Scientist: The target is a bacterial DUF2190 domain-containing protein, and the binder is an antibody Fv, numbered sequentially along each chain.

The target sequence is: MGPTTGCLEKSVKCTAAIATAFLIAKFGADDDTLSQATAATEPLIGIFQHTTSAAGEEIRVALDGISKVKLGGTVTRGDRLTSDANGKAVAIGAVAGTNYNSIGTALASGVADDIIPVHLCPSRPQG

The starting design is: VH: QVQLVQSGAEVKKPGASVKVSCKASGYTFTKHAIHWVRQAPGQRLEWMGWISPLNGETKYSQKFQGRVTITRDTSASTAYMELSSLRSEDTAVYYCAGKGRYDSSDYELDYWGQGTLVTVSS VL: DIQMTQSPSTLSASVGDRVTITCRASQSINKALAWYQQKPGKAPKLLIYDASSLQSGVPSRFSGSGSGTEFTLTISSLQPDDFATYYCQQSADAPYTFGQGTKVEIK

Folding the sequences together gives this model.
């Protein structure tokens, strides 16, 4: 089965406040909720486009296409990206065959706390 | 193996400056930020700032803004921390630190230099 | 700045005891918390990152837990090598502040 393509943003409920824009999202407990990612092994699905101040607020999420992402470390253009504990993007390590989940590919280089464009590689939903 | 080796202890008078070096080895120098953290006698660890060696971008704790300058020399794989207008309260051990794990963020302090004692006294 | 408050400041314990150290953040830091061990005259050693992930080479008697504002470091059965000072550090927002430290002393 080939990759899914399209420019998709969706409004969803967040499970907790999202304090910074362009953080990586993972699936929440309910079908209509997403949470800020906290680890590379979580089911990463998209990028939150703005902030919220409380659980249950609606937030827009980019699910494919090109989005901005906030970095948690040094990234080179072309690196595959995953999430750190802050929901920020970091380069996937050099260990081949590791089952880290990827959110996409860096379209620019940057350092921690920069916001860069990422190509969200369509992925099969987990779960 | 990752190693951070710092320059030796220094004794300074109030009002002077000090520059501490941190030579990195065992990894690609530009891949990870280098942090500077100090510890005065009997006090907690205190984050001073960091540099991203790829492009030289720095971030400083507001407490040290205007007195601290962090730089790097990529050809020598070395970061530097310079603290100016020294006071007796700046007497401390100064550490450089950084990460060494793939997929981790640049905020984690996995590898530490041995520390550099800077003593500021009349 | 995010303030990190550790408790207790000093803890007396015997070999074999279960030891628990707490760290509170002044605002949510999700799981962006590390624990360090420091012995006199030495640089800190990373024990736990991302609140609960054990650093390579660290004995399994060390564990971390928590999310948001409250975090714990637990040593399940204290060993002679574990008498040291322990620090938490948040990595959510600069300056990346440390707690005051908890000194674990032999009883």
């Amino acid at each position: 089965m080939g990759p899914t393509t399209g420019c998709l943003e969706k409004s969803v409920k967040c499970t907790a406040a999202i304090a910074t824009a362009f953080l990586i999202a993972k699936f929440g407990a309910d079908d209509d909720t997403l949470s800020q990612a906290t680890a590379a092994t979580e089911p990463l699905i998209g990028i939150f486009q703005h902030t919220t101040s409380a659980a249950g607020e609606e937030i827009r999420v980019a699910l494919d296409g090109i989005s901005k992402v906030k970095l948690g470390g040094t990234v080179t253009r072309g690196d595959r990206l995953t999430s750190d504990a802050n929901g920020k993007a970091v380069a996937i390590g050099a260990v081949a065959g590791t089952n880290y989940n990827s959110i996409g590919t860096a379209l620019a280089s940057g350092v921690a706390d920069d916001i860069i464009p990422v190509h969200l590689c369509p992925s099969r939903p987990q779960g | 193996q990752v190693q951070l080796v710092q320059s030796g202890a220094e004794v300074k008078k109030p009002g002077a400056s000090v520059k501490v070096s941190c030579k990195a080895s065992g990894y690609t120098f530009t891949k990870h930020a280098i942090h500077w953290v100090r510890q005065a006698p009997g006090q907690r660890l205190e984050w001073m700032g960091w540099i991203s060696p790829l492009n030289g971008e720095t971030k400083y704790s507001q407490k040290f803004q205007g007195r601290v300058t962090i730089t790097r020399d990529t050809s020598a794989s070395t970061a530097y921390m310079e603290l100016s207008s020294l006071r007796s309260e700046d007497t401390a051990v100064y550490y450089c630190a950084g990460k060494g794990r793939y997929d981790s963020s640049d905020y984690e302090l996995d590898y530490w230099g041995q520390g550099t004692l800077v003593t500021v006294s009349s | 700045d995010i303030q990190m408050t550790q408790s207790p400041s000093t803890l007396s314990a015997s070999v074999g005891d279960r030891v628990t150290i707490t760290c509170r953040a002044s605002q949510s830091i999700n799981k962006a918390l590390a624990w360090y061990q420091q012995k006199p005259g030495k640089a800190p050693k990373l024990l736990i990152y991302d609140a609960s992930s054990l650093q390579s080479g660290v004995p399994s008697r060390f564990s971390g837990s928590g999310s948001g504002t409250e975090f714990t470091l637990t040593i399940s059965s204290l060993q002679p090598d574990d008498f040291a000072t322990y620090y938490c550090q948040q990595s959510a927002d600069a300056p990346y502040t440390f707690g005051q430290g908890t000194k674990v002393e032999i009883k």

Where does the antibody sit?

Colleague: On a patch of target strands and loops that includes G72 to T74, D84 to K88, G93, Y100 and V111 to D114. The second VH binding loop, CDR-H2, faces that last stretch, while CDR-H3 covers much of the rest. All structures and binding effects here are computed predictions, with no experimental measurements behind them. Each round is compared with the parent, meaning the best design so far.

Scientist: Characterise the effect of VH L54Y/Y102N with VL K31L on binding.

Colleague: Unfavourable: predicted binding suffers greatly. In the parent, VH L54 rests against target T74 and VH Y102 against target G93, while VL K31 grazes target T38 and A85. The variant cannot be placed reliably, so its contacts are unknown and no single change can be blamed. The starting design remains the parent.

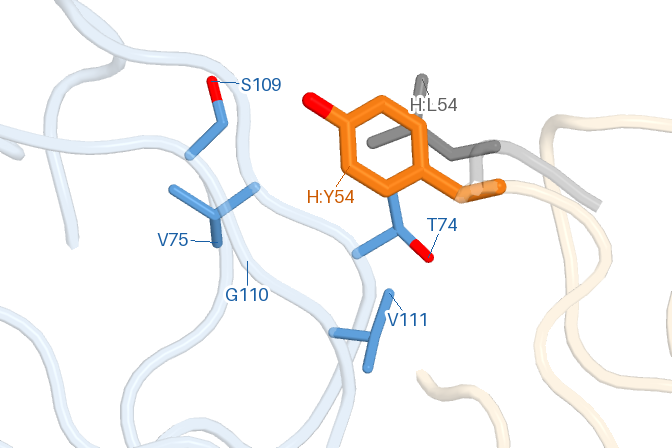
VH L54Y near target T74 and V111, with the old side chain gray, the new one orange and target residues blue. Here and below, any dashes link polar atoms that lie close in one sampled model; the discussion ignores those that don't recur across predictions.

Scientist: Does binding get worse or better with VH D106G?

Colleague: Far worse, the prediction says, and the change is dropped. VH D106 makes a backbone-to-backbone hydrogen bond with target G72, lies against G73 and hydrogen-bonds to T74. With glycine, no dependable binding arrangement emerges. Glycine removes the side chain and frees the backbone, so it may unsettle the loop shape that meets these residues.

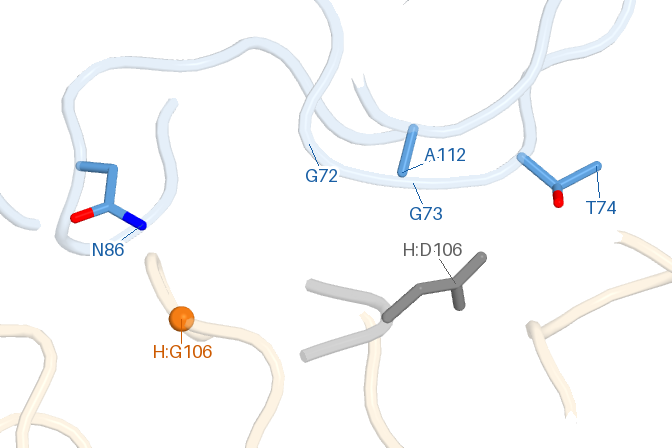
VH D106G laid onto the parent's pose, near target G72, G73 and T74.

Scientist: Tell me what VH D103G/D106Q with VL Y96D does to affinity.

Colleague: It lowers predicted affinity sharply, so the parent stays. VH D103 touches and hydrogen-bonds to target Y100, VH D106 holds target G72 to T74, and VL Y96 brushes target D113. The variant's position is uncertain. Disturbing two CDR-H3 contacts could be costly, as could putting an acid near target D113, but these effects are not separated.

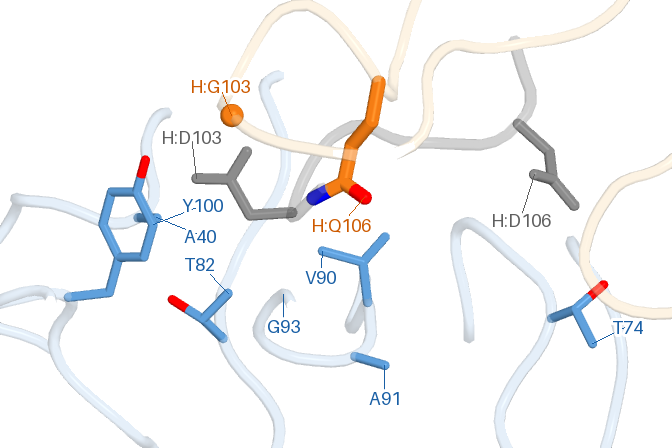
VH D103G/D106Q laid onto the parent's pose, near target T74, G93 and Y100.

Scientist: How would you characterise VH Y107S with VL N30Y?

Colleague: Strongly unfavourable: modelled binding suffers, and neither change is kept. VH Y107 lies against target G72 and K88 and hydrogen-bonds to K88 and D113, whereas VL N30 only skims target Q36 and A85. There is no trustworthy placement for the variant. Serine has a hydroxyl but lacks tyrosine's ring and reach, a plausible cause, though the VL change may contribute.

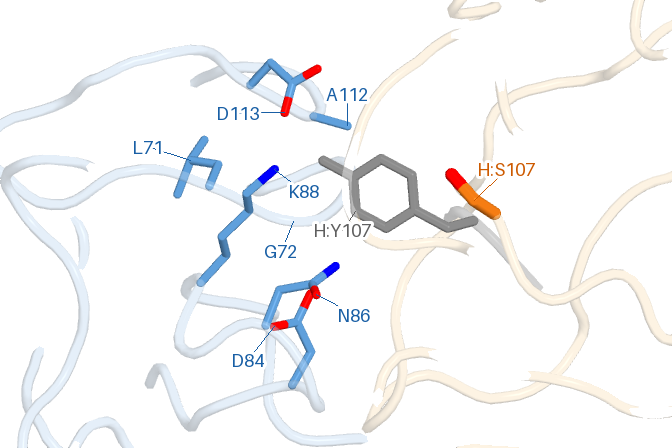
VH Y107S laid onto the parent's pose, near target G72, K88 and D113.

Scientist: Is binding worse or better with VH D106S/Y107T and VL N30Y?

Colleague: Much worse, by prediction, and the parent stands. Again the new contacts cannot be read with confidence. Small polar residues probably cannot reproduce the network that VH D106 and Y107 make with target G72 to T74, K88 and D113. The bulkier residue at VL 30 remains a possible factor too.

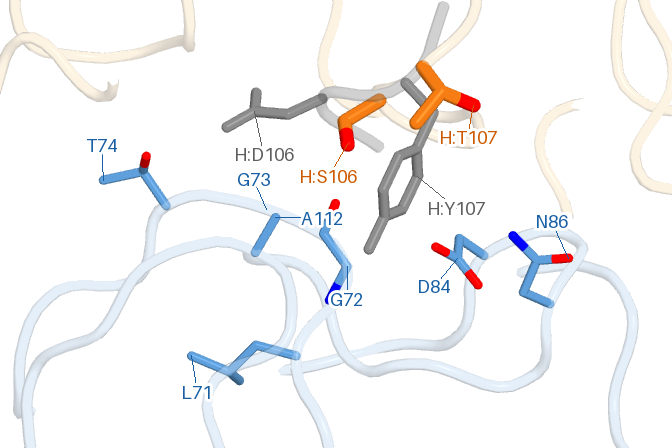
VH D106S/Y107T laid onto the parent's pose, near target G72, G73 and T74.

Scientist: What does VH E57K do to affinity?

Colleague: It raises predicted affinity. The glutamate touches target V111 but puts a negative charge close to target D114. Lysine keeps the V111 contact and forms a salt bridge with D114, so the gain probably comes from turning repulsion into attraction. VH Y107 also settles against target D113. This variant becomes the parent.

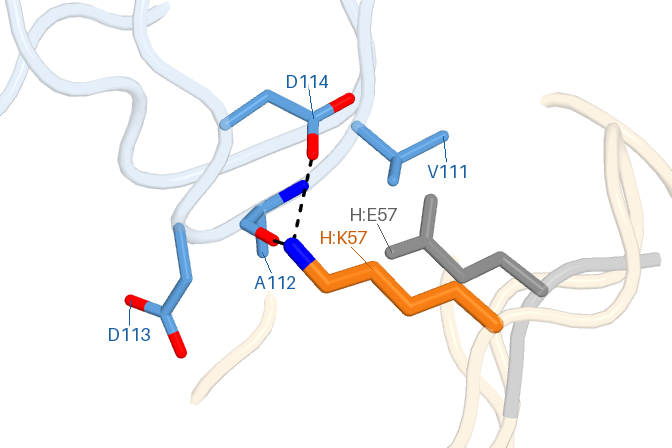
VH E57K beside target V111, A112, D113 and D114.

Scientist: Characterise the effect of VH H32Y/D106G/Y107T.

Colleague: Unfavourable: computed binding suffers badly, and the changes are discarded. VH H32 has only a glancing contact with target T74, but VH D106 pairs with the target G72 backbone, and VH Y107 touches target G72, K88, A112 and D113. The variant finds no convincing fit. I suspect the two CDR-H3 changes, especially as VH D106G is damaging by itself.

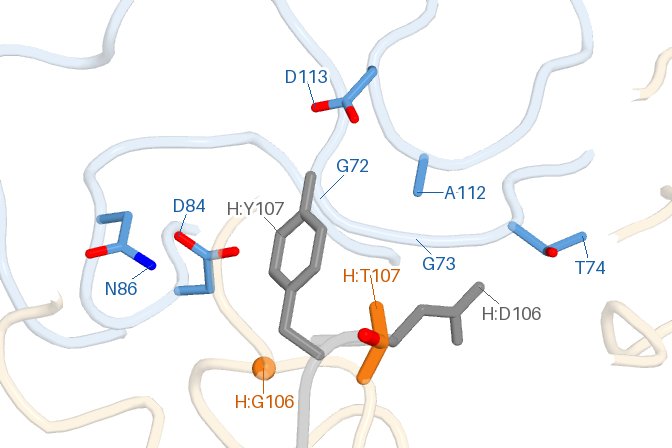
VH D106G/Y107T near target G72, G73, A112 and D113.

Scientist: Can you tell me whether binding gets worse or better with VH Y102R and VL K31V?

Colleague: Better, according to the prediction. VL K31 touches target T38, while valine fits against both T38 and A85, a small patch that plausibly suits a compact nonpolar side chain. VH Y102 gives up its contact with target G93, and the arginine has no consistent partner in this model. VH Y107 also loses its packing against target A112 and D113. The contacts therefore explain the gain only partly, and neither change can take sole credit. Both enter the parent.

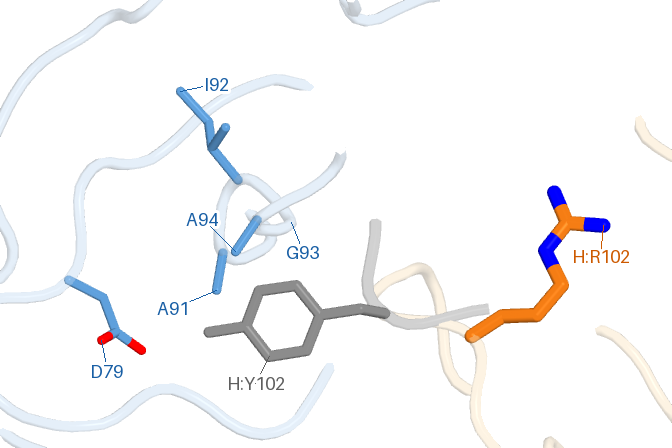
VH Y102R near target D79, I92 and G93.

Scientist: Tell me what VH S104R with VL V31K does to affinity.

Colleague: It lowers expected affinity, so the parent is unchanged. Lysine at VL 31 keeps target T38 but loses A85, and VH 104 merely grazes target V90 as either serine or arginine. Elsewhere, VH Y107 gains contact with target A112 and VL N30 with target T38. Losing the valine's fit is a reasonable explanation, although it is not tested alone.

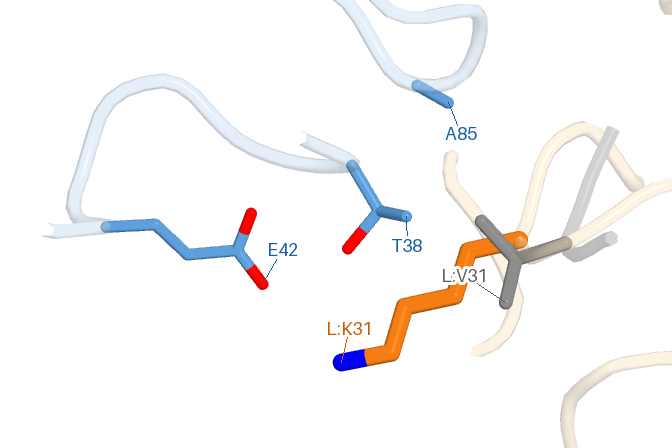
VL V31K near target T38, E42 and A85.

Scientist: What is the effect of VH A33L/S104R with VL S91Y?

Colleague: Favourable: predicted binding improves, and all three changes are carried forward. VH A33 has no stable target contact, but the longer leucine reaches target A112. VL 91 hydrogen-bonds to target N86 through its backbone both before and after, and VH R104 only brushes target V90. In addition, VH K57 gains a hydrogen bond to the target A112 backbone, VH Y107 closes against A112, and VL N30 meets target T38. A snugger fit around A112 may account for the gain, but the individual contributions are unknown.

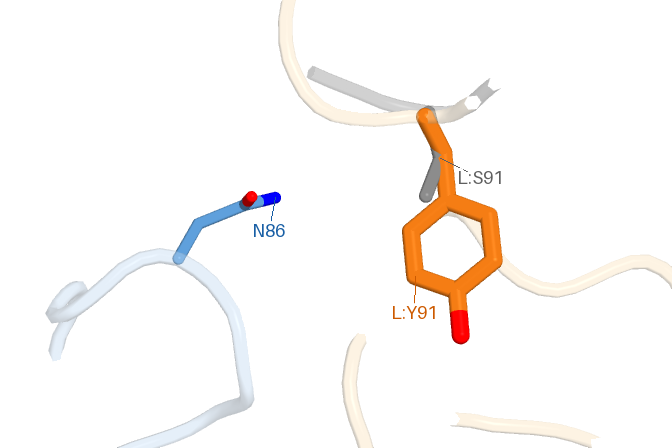
VL S91Y beside target N86.

Scientist: Does binding get worse or better with VH K31N and VL A92S?

Colleague: Most likely neither, as the prediction is about the same. VH 31 hydrogen-bonds to target T74 through its backbone, which asparagine supplies just as lysine does. VL 92 only skims target N86, with or without serine's hydroxyl. The parent is retained.

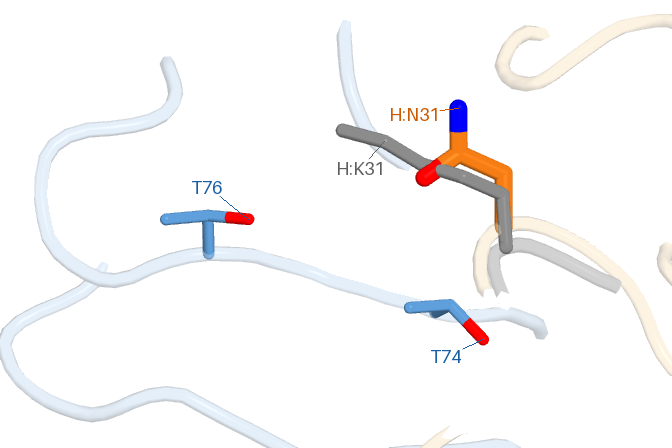
VH K31N near target T74 and T76.

Scientist: And what does VH K31N alone do to affinity?

Colleague: It leaves predicted affinity essentially unchanged and is not adopted. The backbone bond to target T74 persists, which suggests the lysine's charge matters little here. VH R102 picks up a hydrogen bond to target T76, without evident overall benefit.

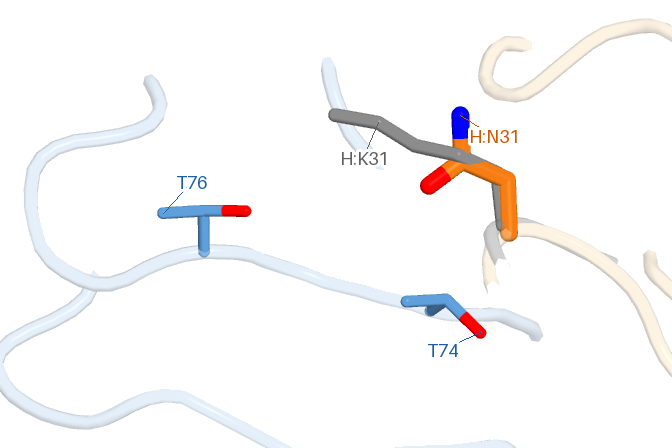
VH K31N as a single change, with target T74 and T76.

Scientist: Characterise the effect of VH W50K.

Colleague: Unfavourable: modelled binding suffers. In the parent, the tryptophan only lightly touches target A112 and D113. Lysine forms a salt bridge with D113, yet VH S52, N55 and K57 all lose their packing against target V111. I infer that the large ring helps hold CDR-H2 in position, and that the added charge pair does not repay the lost packing. The tryptophan stays.

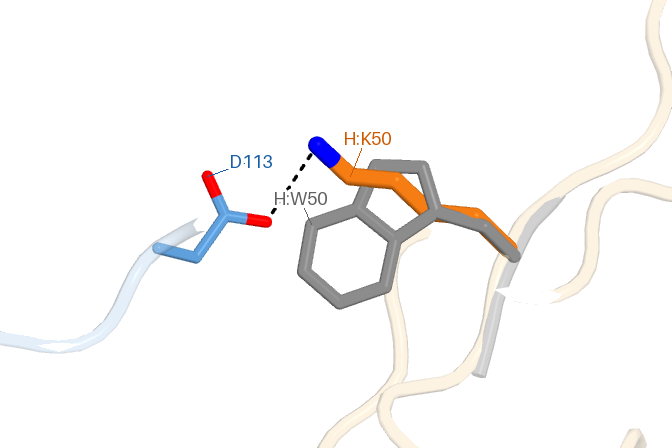
VH W50K beside target D113, with the parent laid onto the new pose.

Scientist: Is binding worse or better with VH K31N/K99N and VL A92S?

Colleague: Neither, as far as the prediction shows, so the parent holds. VH 99 has no steady partner on the target as lysine or asparagine. VH N31 keeps the backbone bond to target T74, and VL S92 still just grazes target N86. Removing these two positive charges seems to cost little, perhaps because neither pairs with a target acid.

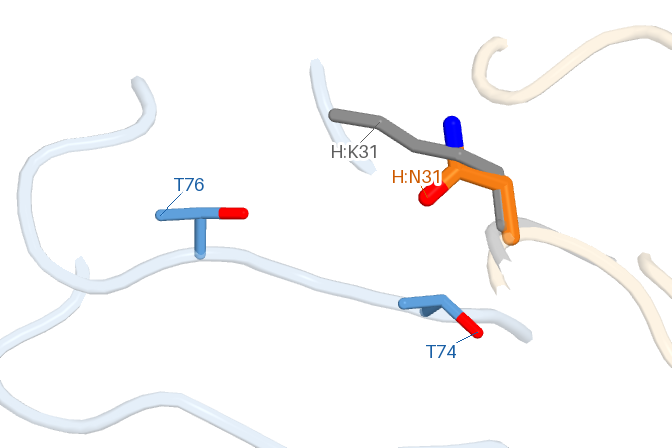
VH K31N from this combination, near target T74 and T76.

Scientist: Tell me what VH K31N with VL A94S does to affinity.

Colleague: It leaves computed affinity about where it is. VL 94 makes no lasting target contact as alanine or serine, so the added hydroxyl appears to offer nothing, and VH 31 retains its backbone bond to target T74. Neither change is taken up.

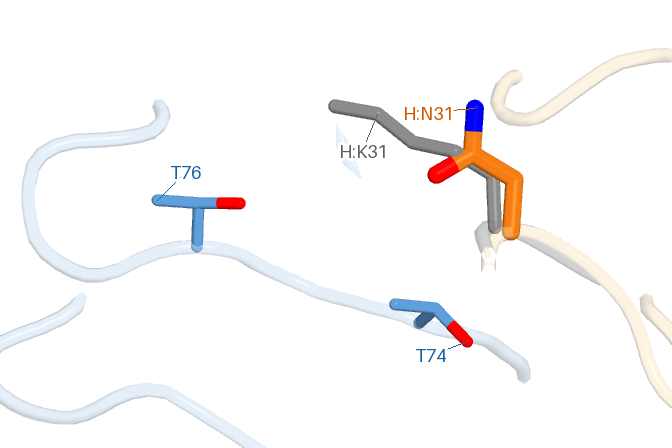
VH K31N from this pair, beside target T74 and T76.

Scientist: How would you characterise VL S53N/A92S?

Colleague: Neutral: predicted binding is practically unaltered, and the parent remains. Neither residue at VL 53 engages the target steadily, and VL 92 keeps only its faint contact with target N86. These modest polar changes apparently sit too far toward the edge to matter.

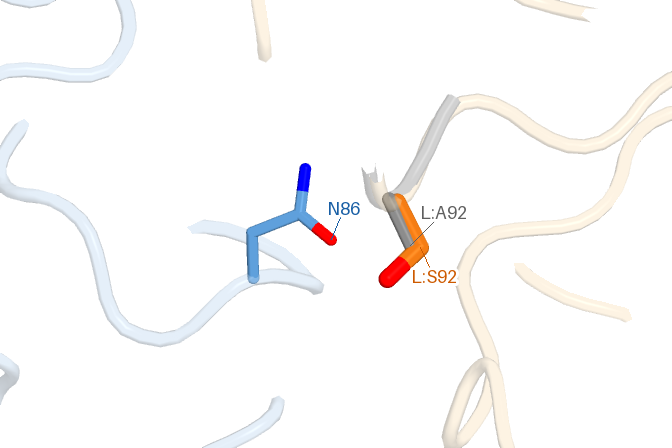
VL A92S beside target N86.

Scientist: Which design is best overall?

Colleague: The one carrying VH A33L/E57K/Y102R/S104R and VL K31V/S91Y. Its predicted binding is far better than the starting design's, and its interface is modelled with confidence. In that model VH R102 forms a salt bridge with target D79, a contact not seen when the arginine first appears.

Its sequence is: VH: QVQLVQSGAEVKKPGASVKVSCKASGYTFTKHLIHWVRQAPGQRLEWMGWISPLNGKTKYSQKFQGRVTITRDTSASTAYMELSSLRSEDTAVYYCAGKGRRDRSDYELDYWGQGTLVTVSS VL: DIQMTQSPSTLSASVGDRVTITCRASQSINVALAWYQQKPGKAPKLLIYDASSLQSGVPSRFSGSGSGTEFTLTISSLQPDDFATYYCQQYADAPYTFGQGTKVEIK

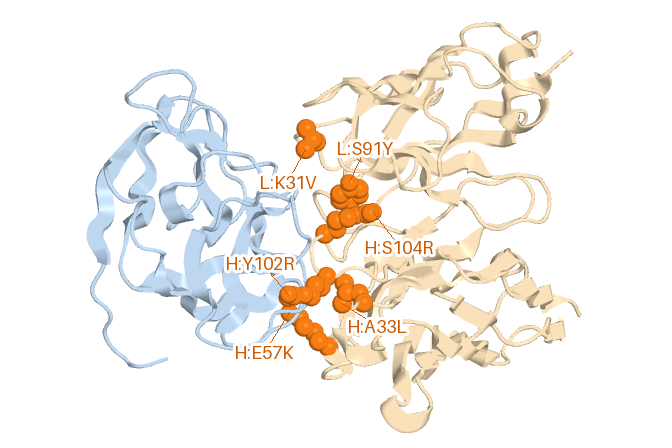
The whole final complex, with the target pale blue, the binder pale orange and side chains that differ from the start as orange spheres.

Scientist: So what does this target want from a binder?

Colleague: The predictions favour keeping the CDR-H3 core: aspartate at VH 106 against target G72 and G73, and tyrosine at VH 107 reaching target K88 and D113, though only the aspartate is changed in isolation. Beside them, VH D103 and S105 supply hydrogen bonds to target Y100 and D84. At the target's acidic D114 and D113, the favoured design offers lysines at VH 57 and 59, with CDR-H2 packed around target V111. It also sets nonpolar side chains against small target residues, VH L33 on A112 and VL V31 on T38 and A85, although each arrives alongside other changes.

The predictions argue against an acid at VH 57, glycine at VH 106, small replacements for VH Y107, and trading VH W50 for a salt bridge at the expense of packing. Modest polar swaps where the binder uses only its backbone, or hardly meets the target, are expected to make little difference.